# Mutating a helical minibinder against yeast uL30m

The starting design is an 80-residue minibinder that lays its third and fourth helices against uL30m, a protein of the large mitochondrial ribosomal subunit in budding yeasts.

Target: MWYRVTQVRSTIGLPKKLRNTALAMGLKKRGNVVYQKVNAANAGQILTLKELVDVQLVDQALTREEERLLRRNPKGYSVEASA

Starting binder: SRLRELRRRIARSRFRSYEELEAAAAELAEEAEREGAPRETRQVIAELVRAIRDSRRRGRSERTLRQYRKILLAMLKVLQ

Structure prediction before any mutation:
């Protein structure tokens, strides 16, 4: 299980703790998507950033290219639905 | 187990209020204590309960409520 974390707000003007937590997760600007393993430490970081991110529980971490293809509606078939 | 049942109930819940979410998080905290969960995990759950309570007092949005539900479900995964 993975957290798919999307930054939906900028960290500009926020306390250092919030900025540092976002940077530690790899969230540098609005629109960034990162995957984090489900564990207590990562859950705590997401909790700290609750107002700045959107979180989704997913079974598999996608590469950057796979994420891009998923969002662009790939030619010929869906990557996310195999059922 | 009681954690598995709690997880199932939370997954089915729509959580239309912070009160419902806070109660579920408090129950998770009690179960984590009962099962002797690691200190780090218990601390994060305690932070979750406090954050939900604070958001309720501040009137935070339904979007924030849904984020807490996802975090709560993730805490259940950490405990198994």
């Amino acid at each position: 299980m993975w957290y798919r974390v999307t930054q939906v707000r900028s960290t500009i003007g926020l306390p250092k703790k919030l900025r540092n937590t976002a940077l530690a997760m790899g969230l540098k600007k609005r629109g960034n998507v990162v995957y984090q393993k489900v564990n207590a430490a990562n859950a705590g970081q997401i909790l700290t950033l609750k107002e700045l991110v959107d979180v989704q529980l997913v079974d598999q971490a996608l590469t950057r290219e796979e994420e891009r293809l998923l969002r662009r509606n790939p030619k010929g078939y869906s990557v996310e639905a195999s059922a | 187990s009681r954690l598995r049942e709690l997880r199932r109930r939370i997954a089915r819940s729509r959580f239309r209020s912070y009160e419902e979410l806070e109660a579920a998080a408090a129950e998770l905290a009690e179960e984590a204590e009962r099962e002797g969960a690691p200190r780090e995990t218990r601390q994060v759950i305690a932070e979750l309960v406090r954050a939900i309570r604070d958001s309720r007092r501040r009137g935070r949005s339904e979007r924030t409520l849904r984020q807490y539900r996802k975090i709560l479900l993730a805490m259940l995964k950490v405990l198994q």

Binder helix 3 follows a target helix, with E40, V44 and L48 resting on the target's A40, G44 and L47. Binder helix 4 supplies most of the remaining interface. Its Y68, I71 and M75 cover the target's A43, I46, L47 and K50, while A74 meets target Y3 and V78 lies over target V38, N39 and A40. Toward the other end of that helix, the binder's R63, Q67 and K70 hydrogen-bond to the backbone of a target strand at V53 and V55, and its loop residue R60 forms a salt bridge with target E51.

All structures and binding changes described here are computational predictions, and none has been confirmed by measurement. Each candidate is compared with the parent sequence, meaning the best design up to that point, and mutations always refer to the binder.

1. Y68Q+V78I reduces predicted binding. In the parent sequence, Y68 lies against the target's L47 and K50, and V78 against its V38, N39 and A40. The candidate cannot be placed reliably on the target, so its contacts are unknown. Glutamine gives up a broad aromatic surface and isoleucine adds bulk to an existing contact, but either or both could be responsible.

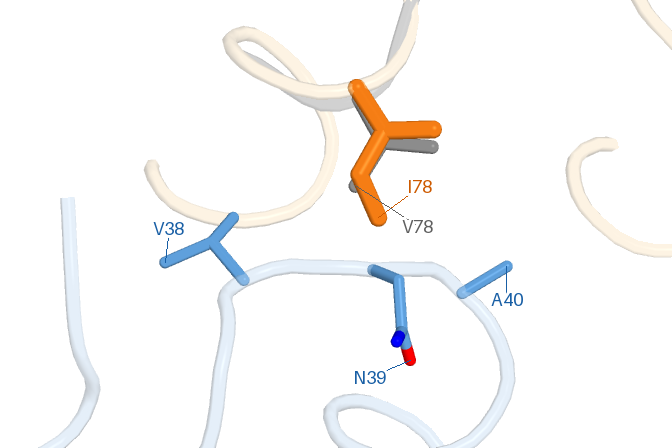
V78I beside target V38, N39 and A40, with the candidate laid onto the earlier pose, the old side chain gray, the new one orange and target residues blue. In every panel, a dashed line is a polar contact in that particular model; a bond that most other predictions lack is treated as absent in the text.

2. E40M is predicted to be damaging. The glutamate on helix 3 rests against target A40, and with methionine there the model finds no dependable binding mode. A nonpolar side chain might seem a natural partner for alanine, but this position is at the end of the helix 3 contact patch and may be exposed enough to prefer a polar group.

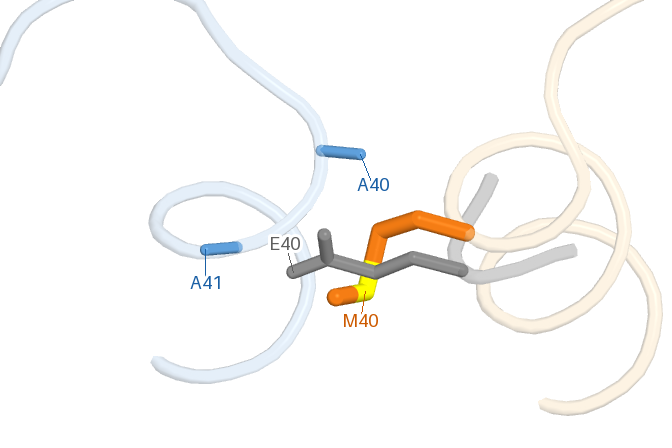
E40M with target A40 and A41.

3. With E47W+I71M, predicted binding is reduced. The binder's E47 only grazes target L47, whereas I71 sits centrally against target I46 and L47. No trustworthy complex emerges for the pair. Tryptophan could crowd the interface, or flexible methionine could fit less snugly than branched isoleucine, and this candidate does not separate the two.

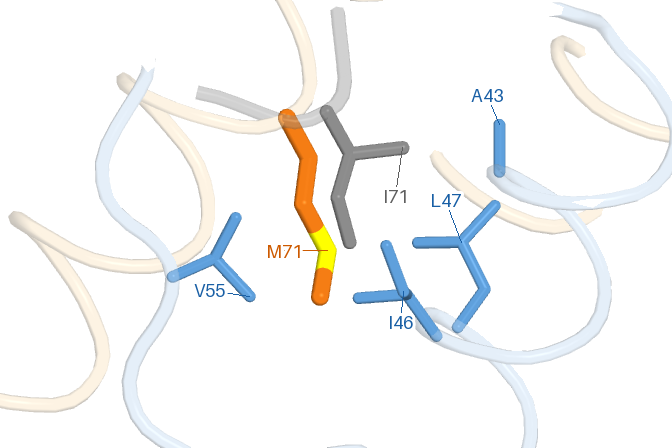
I71M among target A43, I46, L47 and V55.

4. M75V gives a predicted loss. Methionine reaches from helix 4 to the small target residue A43, and the valine candidate has no well-defined placement. Valine is shorter, and its branch next to the backbone is less suited to a helix, so poorer reach and a less stable helix are both plausible causes.

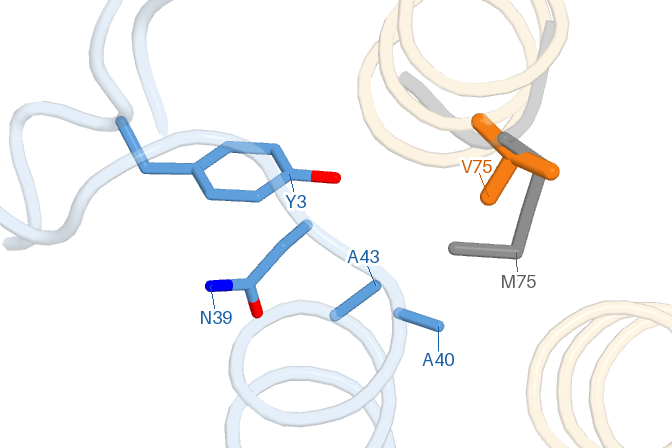
M75V near target Y3, N39, A40 and A43.

5. E47K leaves predicted binding essentially unchanged. Where glutamate merely brushes target L47, lysine lies along it and hydrogen-bonds to target T48 and the backbone of G44. Meanwhile the binder's Y68 loses its contact with target K50. A long basic side chain evidently fits here, but its new interactions bring no net advantage, and the starting design remains the parent sequence.

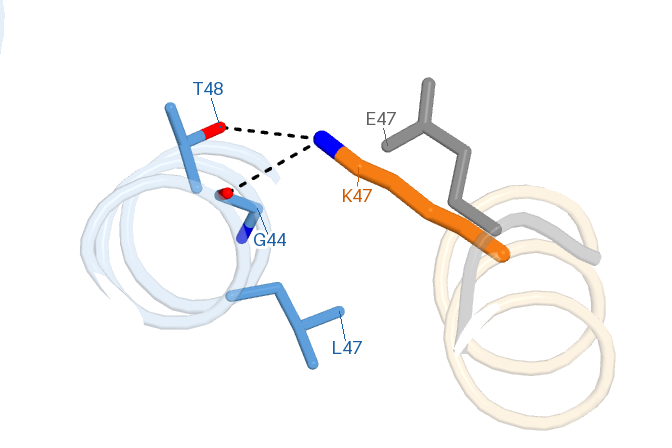
E47K with target G44, L47 and T48.

6. Y68L is predicted to be tolerated, though without a gain that would carry it forward. Tyrosine touches both L47 and K50 on the target, and leucine keeps only K50. The ring and hydroxyl therefore seem dispensable when a sizeable nonpolar side chain remains, presumably lying against the hydrocarbon stem of the lysine.

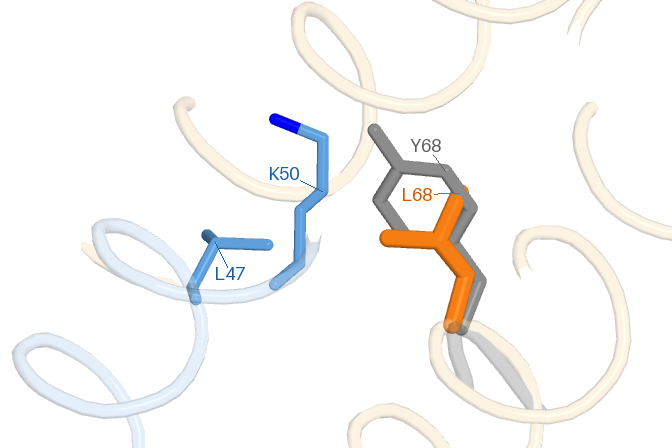
Y68L with target L47 and K50.

7. For Q67S, predicted binding is reduced. Glutamine hydrogen-bonds to the backbone of target V53 and leans against D54, while the serine candidate yields no reliable arrangement of the two chains. Serine can also form hydrogen bonds, but it is probably too short to carry its polar group across to the target strand.

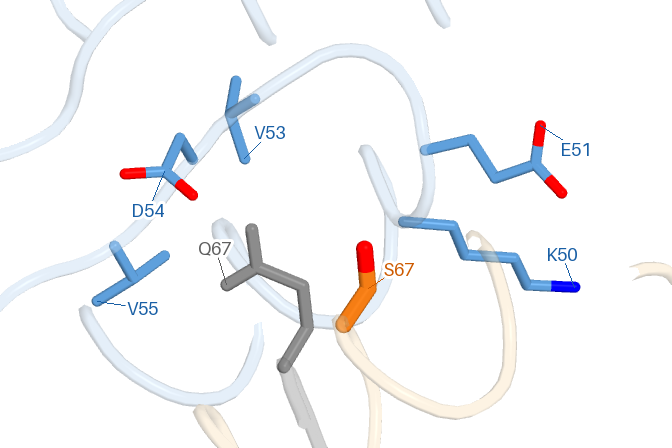
Q67S facing target K50, E51, V53, D54 and V55.

8. E40W brings a predicted loss. A bulky indole replaces the glutamate beside target A40, and the binder's position becomes uncertain. Together with E40M, this suggests that the site offers no pocket in which a large nonpolar side chain could be buried.

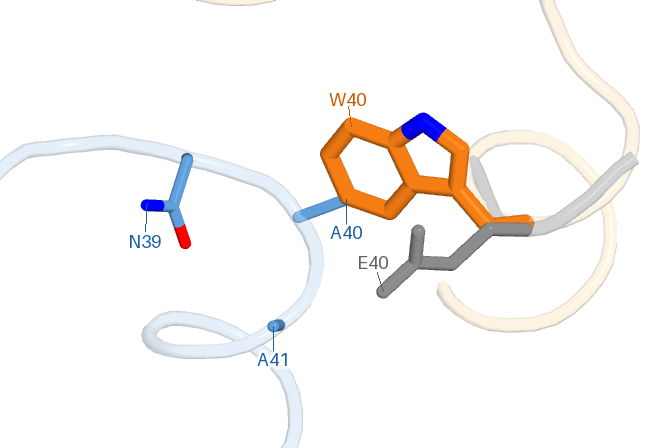
E40W near target N39, A40 and A41, with the candidate laid onto the earlier pose.

9. A74G produces a large predicted gain. The alanine methyl presses against target Y3, whereas glycine makes only glancing contact with Y3, V38 and L57. The backbone of binder I71 now hydrogen-bonds to target Y3, and M75 reaches target A40, although Q67 gives up its bond to the target's V53 backbone. Glycine usually destabilizes a helix, so the likely explanation is that removing the methyl makes room for the tyrosine and lets helix 4 settle more closely. A74G enters the parent sequence.

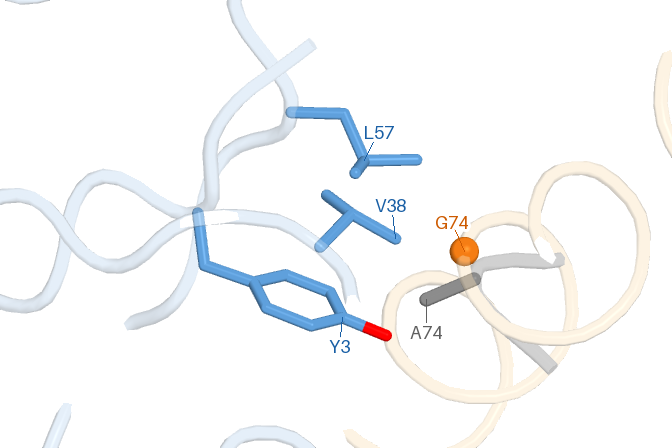
A74G with target Y3, V38 and L57.

10. E47R+T64I is predicted to be advantageous. Arginine keeps the contact that glutamate now makes with target L47 and adds hydrogen bonds to target T48 and the G44 backbone. On helix 4, T64 has no consistent partner, but isoleucine lies against target K50 and E51, probably on their nonpolar stems. Binder Q67 regains its bond to the target's V53 backbone, while R60 loses its salt bridge to E51 and M75 its contact with A43. Lysine made the same bonds from position 47 without a predicted gain, so those bonds may not be the whole explanation, and neither mutation can be credited alone. Both are carried forward.

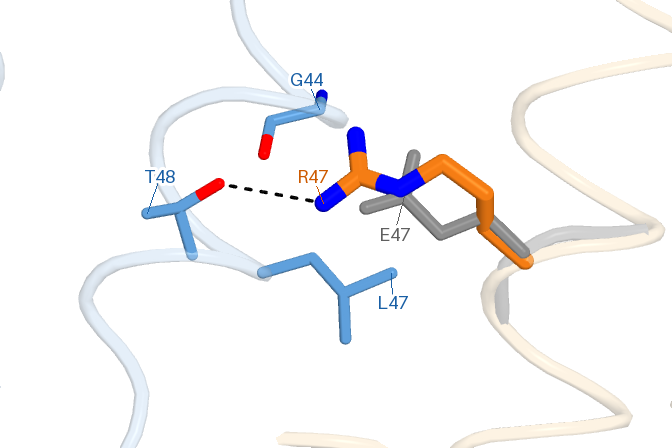
E47R with target G44, L47 and T48.

11. Predicted binding is about the same with T41D. Threonine and aspartate both just skim target A40. Elsewhere, binder R63 gains a hydrogen bond to the target's E51 backbone and M75 returns to A43, while E40 and V78 lose their contacts with target A40 and N39, respectively. Position 41 appears peripheral enough to accept a charge, and the parent sequence keeps threonine.

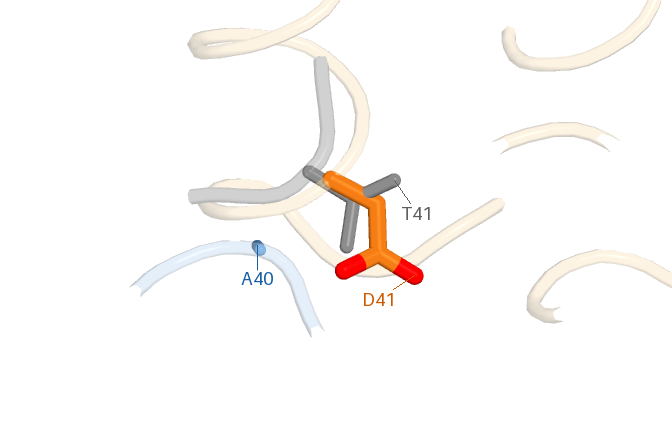
T41D beside target A40.

12. E40R is predicted to be neutral and is not retained. Arginine preserves the contact with target A40 and extends it to A41. Since reversing the charge is tolerated where methionine and tryptophan were not, this position seems to care more about having a water-compatible tip than about the sign of its charge.

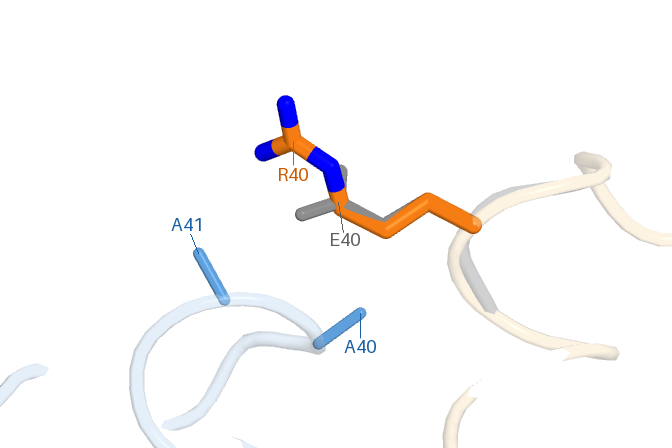
E40R with target A40 and A41.

13. R69A makes no appreciable difference to predicted binding. Neither side chain at this helix 4 position engages the target consistently. Binder R60 recovers its salt bridge to target E51, R63 bonds to the E51 backbone, and Q67 trades its bond to the V53 backbone for contact with V55. These indirect shifts appear to matter little overall, and the parent sequence stays as it is.

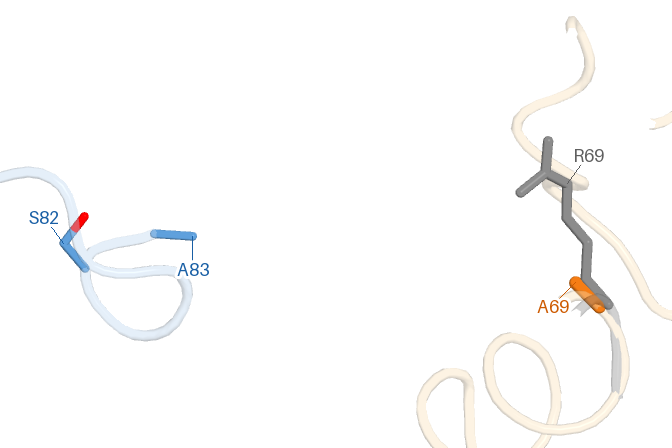
R69A with target S82 and A83.

14. E40N+K70Y is predicted to be tolerated. Asparagine retains only a faint contact with target A40, while tyrosine spreads from lysine's partner, target V55, onto Q56 and L57. Binder R60 pairs with target E51 and Q67 touches V55. However, R63 loses the hydrogen bond to the target's K50 backbone and the salt bridge to D54 that it makes in the parent sequence, and it approaches the like-charged target R9. The wider aromatic contact may be offset by these changes, and neither mutation is kept.

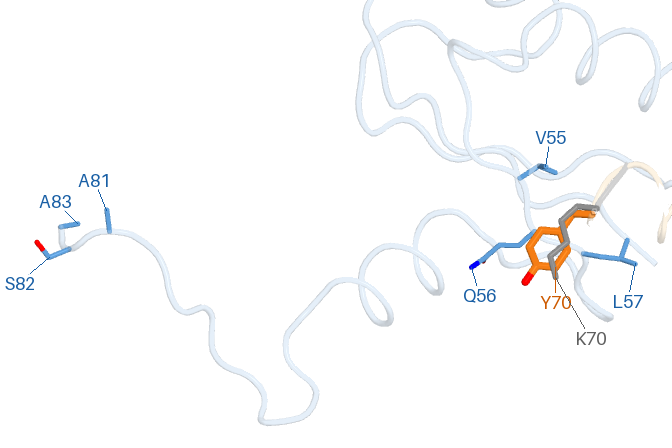
K70Y with target V55, Q56, L57, A81, S82 and A83.

15. G74Y causes a large predicted loss. In place of glycine's light contacts, tyrosine lies against target Y3, V38, A43 and I46 and hydrogen-bonds to the K37 backbone. Binder Q67 also gains a bond to the target's K50 backbone, and K70 a salt bridge to D54. But R63 loses its links to K50 and D54, and Q67 its bond to D54. The ring probably wedges helix 4 out of its preferred seat, a cost that its many local contacts do not repay.

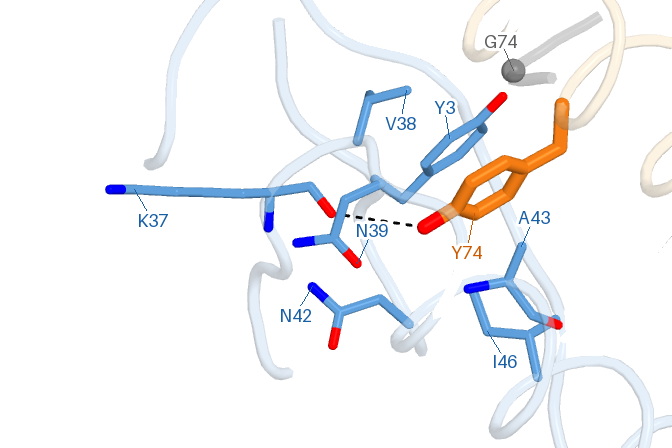
G74Y among target Y3, K37, V38, N39, N42, A43 and I46.

16. With L73K, predicted binding is improved. Leucine rests against target L57, which lysine only brushes. Binder R63 gains a hydrogen bond to the target's E51 backbone, and Q67 loses its bond to that of V53. The same shifts accompanied the neutral R69A, so the contacts do not explain the gain. A charged side chain may simply suit a partly exposed position better. L73K joins the parent sequence.

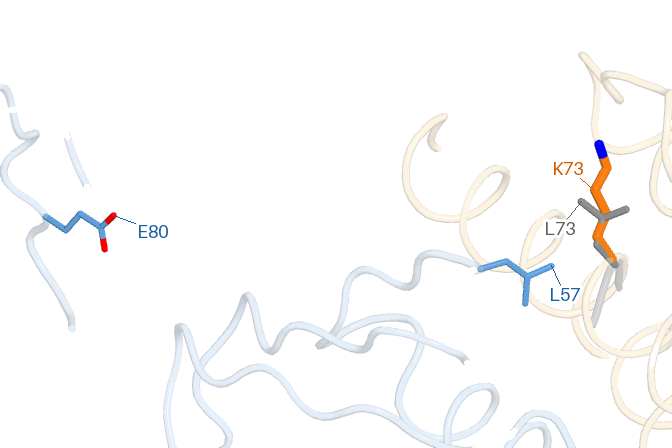
L73K with target L57 and E80.

17. Q67R is predicted to be severely damaging. In the parent sequence, glutamine lies along target D54 and V55, hydrogen-bonding to D54 and the V55 backbone. Arginine instead touches E51, bonds to the V53 backbone and forms a salt bridge with D54. At the same time, binder R63 loses its hydrogen bonds to the target backbone at K50, E51 and V53. The new arginine appears to compete with the one a helical turn away. With serine also unfavorable, glutamine's intermediate length and neutral amide look well matched to this site.

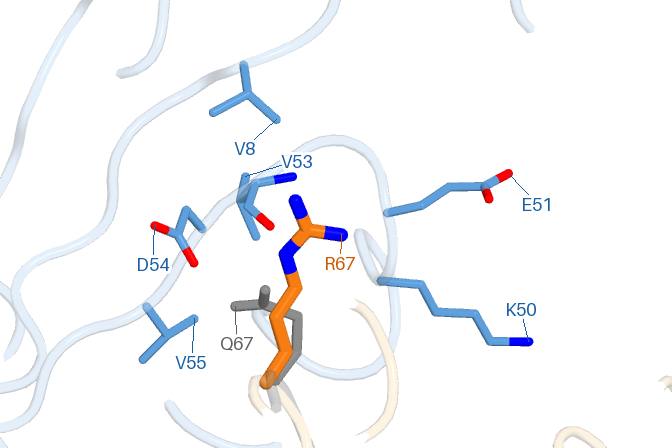
Q67R with target V8, K50, E51, V53, D54 and V55.

18. G74H sharply reduces predicted binding. Glycine sits lightly against target Y3, V38 and L57, and with histidine the model cannot settle on a credible complex. Alanine, tyrosine and histidine all fare much worse than glycine here, which suggests that this stretch of helix needs clearance above all.

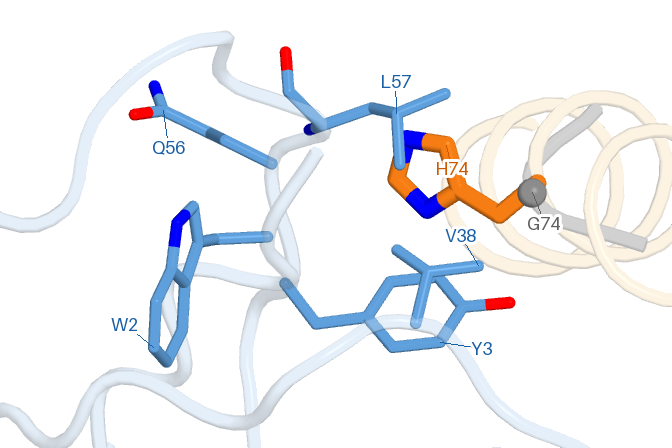
G74H near target W2, Y3, V38, Q56 and L57, with the candidate laid onto the earlier pose.

19. R63M+I64L leads to a predicted loss. Arginine hydrogen-bonds to the target backbone at K50, E51 and V53 and forms a salt bridge with D54, whereas methionine only grazes K50 and E51. Leucine keeps isoleucine's contacts with target K50 and E51, and binder Q67 regains its bond to the V53 backbone. Losing arginine's polar network is the likelier cause, since backbone carbonyls at the end of a helix welcome a positively charged donor, though the mutations are not tested separately.

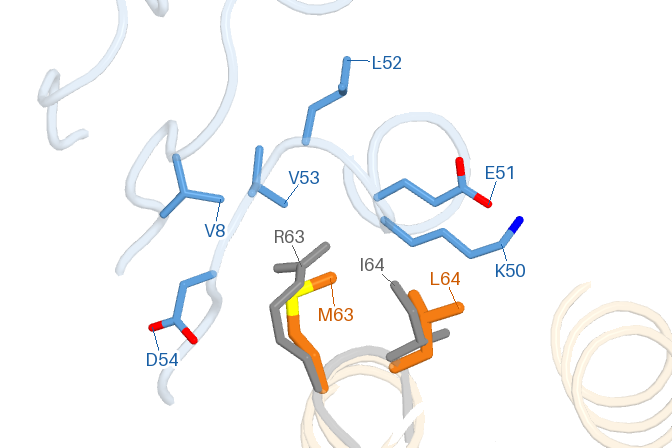
R63M+I64L with target V8, K50, E51, L52, V53 and D54.

The best design overall is candidate 16, which carries E47R+T64I+L73K+A74G. It has a confidently modelled interface and a large predicted gain over the starting design.

Final binder: SRLRELRRRIARSRFRSYEELEAAAAELAEEAEREGAPRETRQVIARLVRAIRDSRRRGRSERILRQYRKILKGMLKVLQ

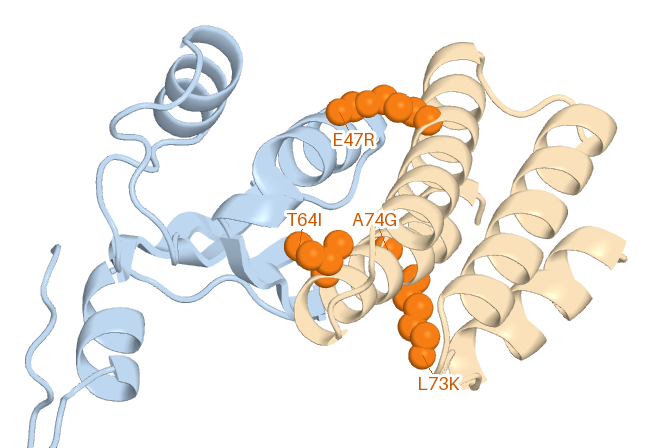
The whole final complex, with the target pale blue, the binder pale orange and side chains that differ from the start as orange spheres.

The predictions favor a binder that covers the target helix from A40 to E51 with nonpolar side chains and lets helix 4 pass close to target Y3. Binder V44, L48, Y68, I71 and M75 provide that cover, with V78 over target V38 and N39 and K77 against M1. Leucine can stand in at position 68, but valine is disfavored at 75. The clearest preference is for glycine at 74, where the absence of a side chain seems to allow the I71 backbone to bond to target Y3. Rings there are strongly disfavored.

Around target K50 to V55, the predictions favor arginine at binder position 63 to engage the backbone and D54, with glutamine beside it at 67. Shortening that glutamine to serine or replacing it with a competing arginine is best avoided. Isoleucine at 64, against target K50 and E51, and arginine at 47, reaching target G44 and T48, are favored as a pair.

At the margins, the predictions prefer lysine to leucine at binder position 73 and a polar side chain to methionine or tryptophan at 40, while 41 and 69 accept the changes tried. Added contacts are not expected to help when they unseat helix 4 or displace R63.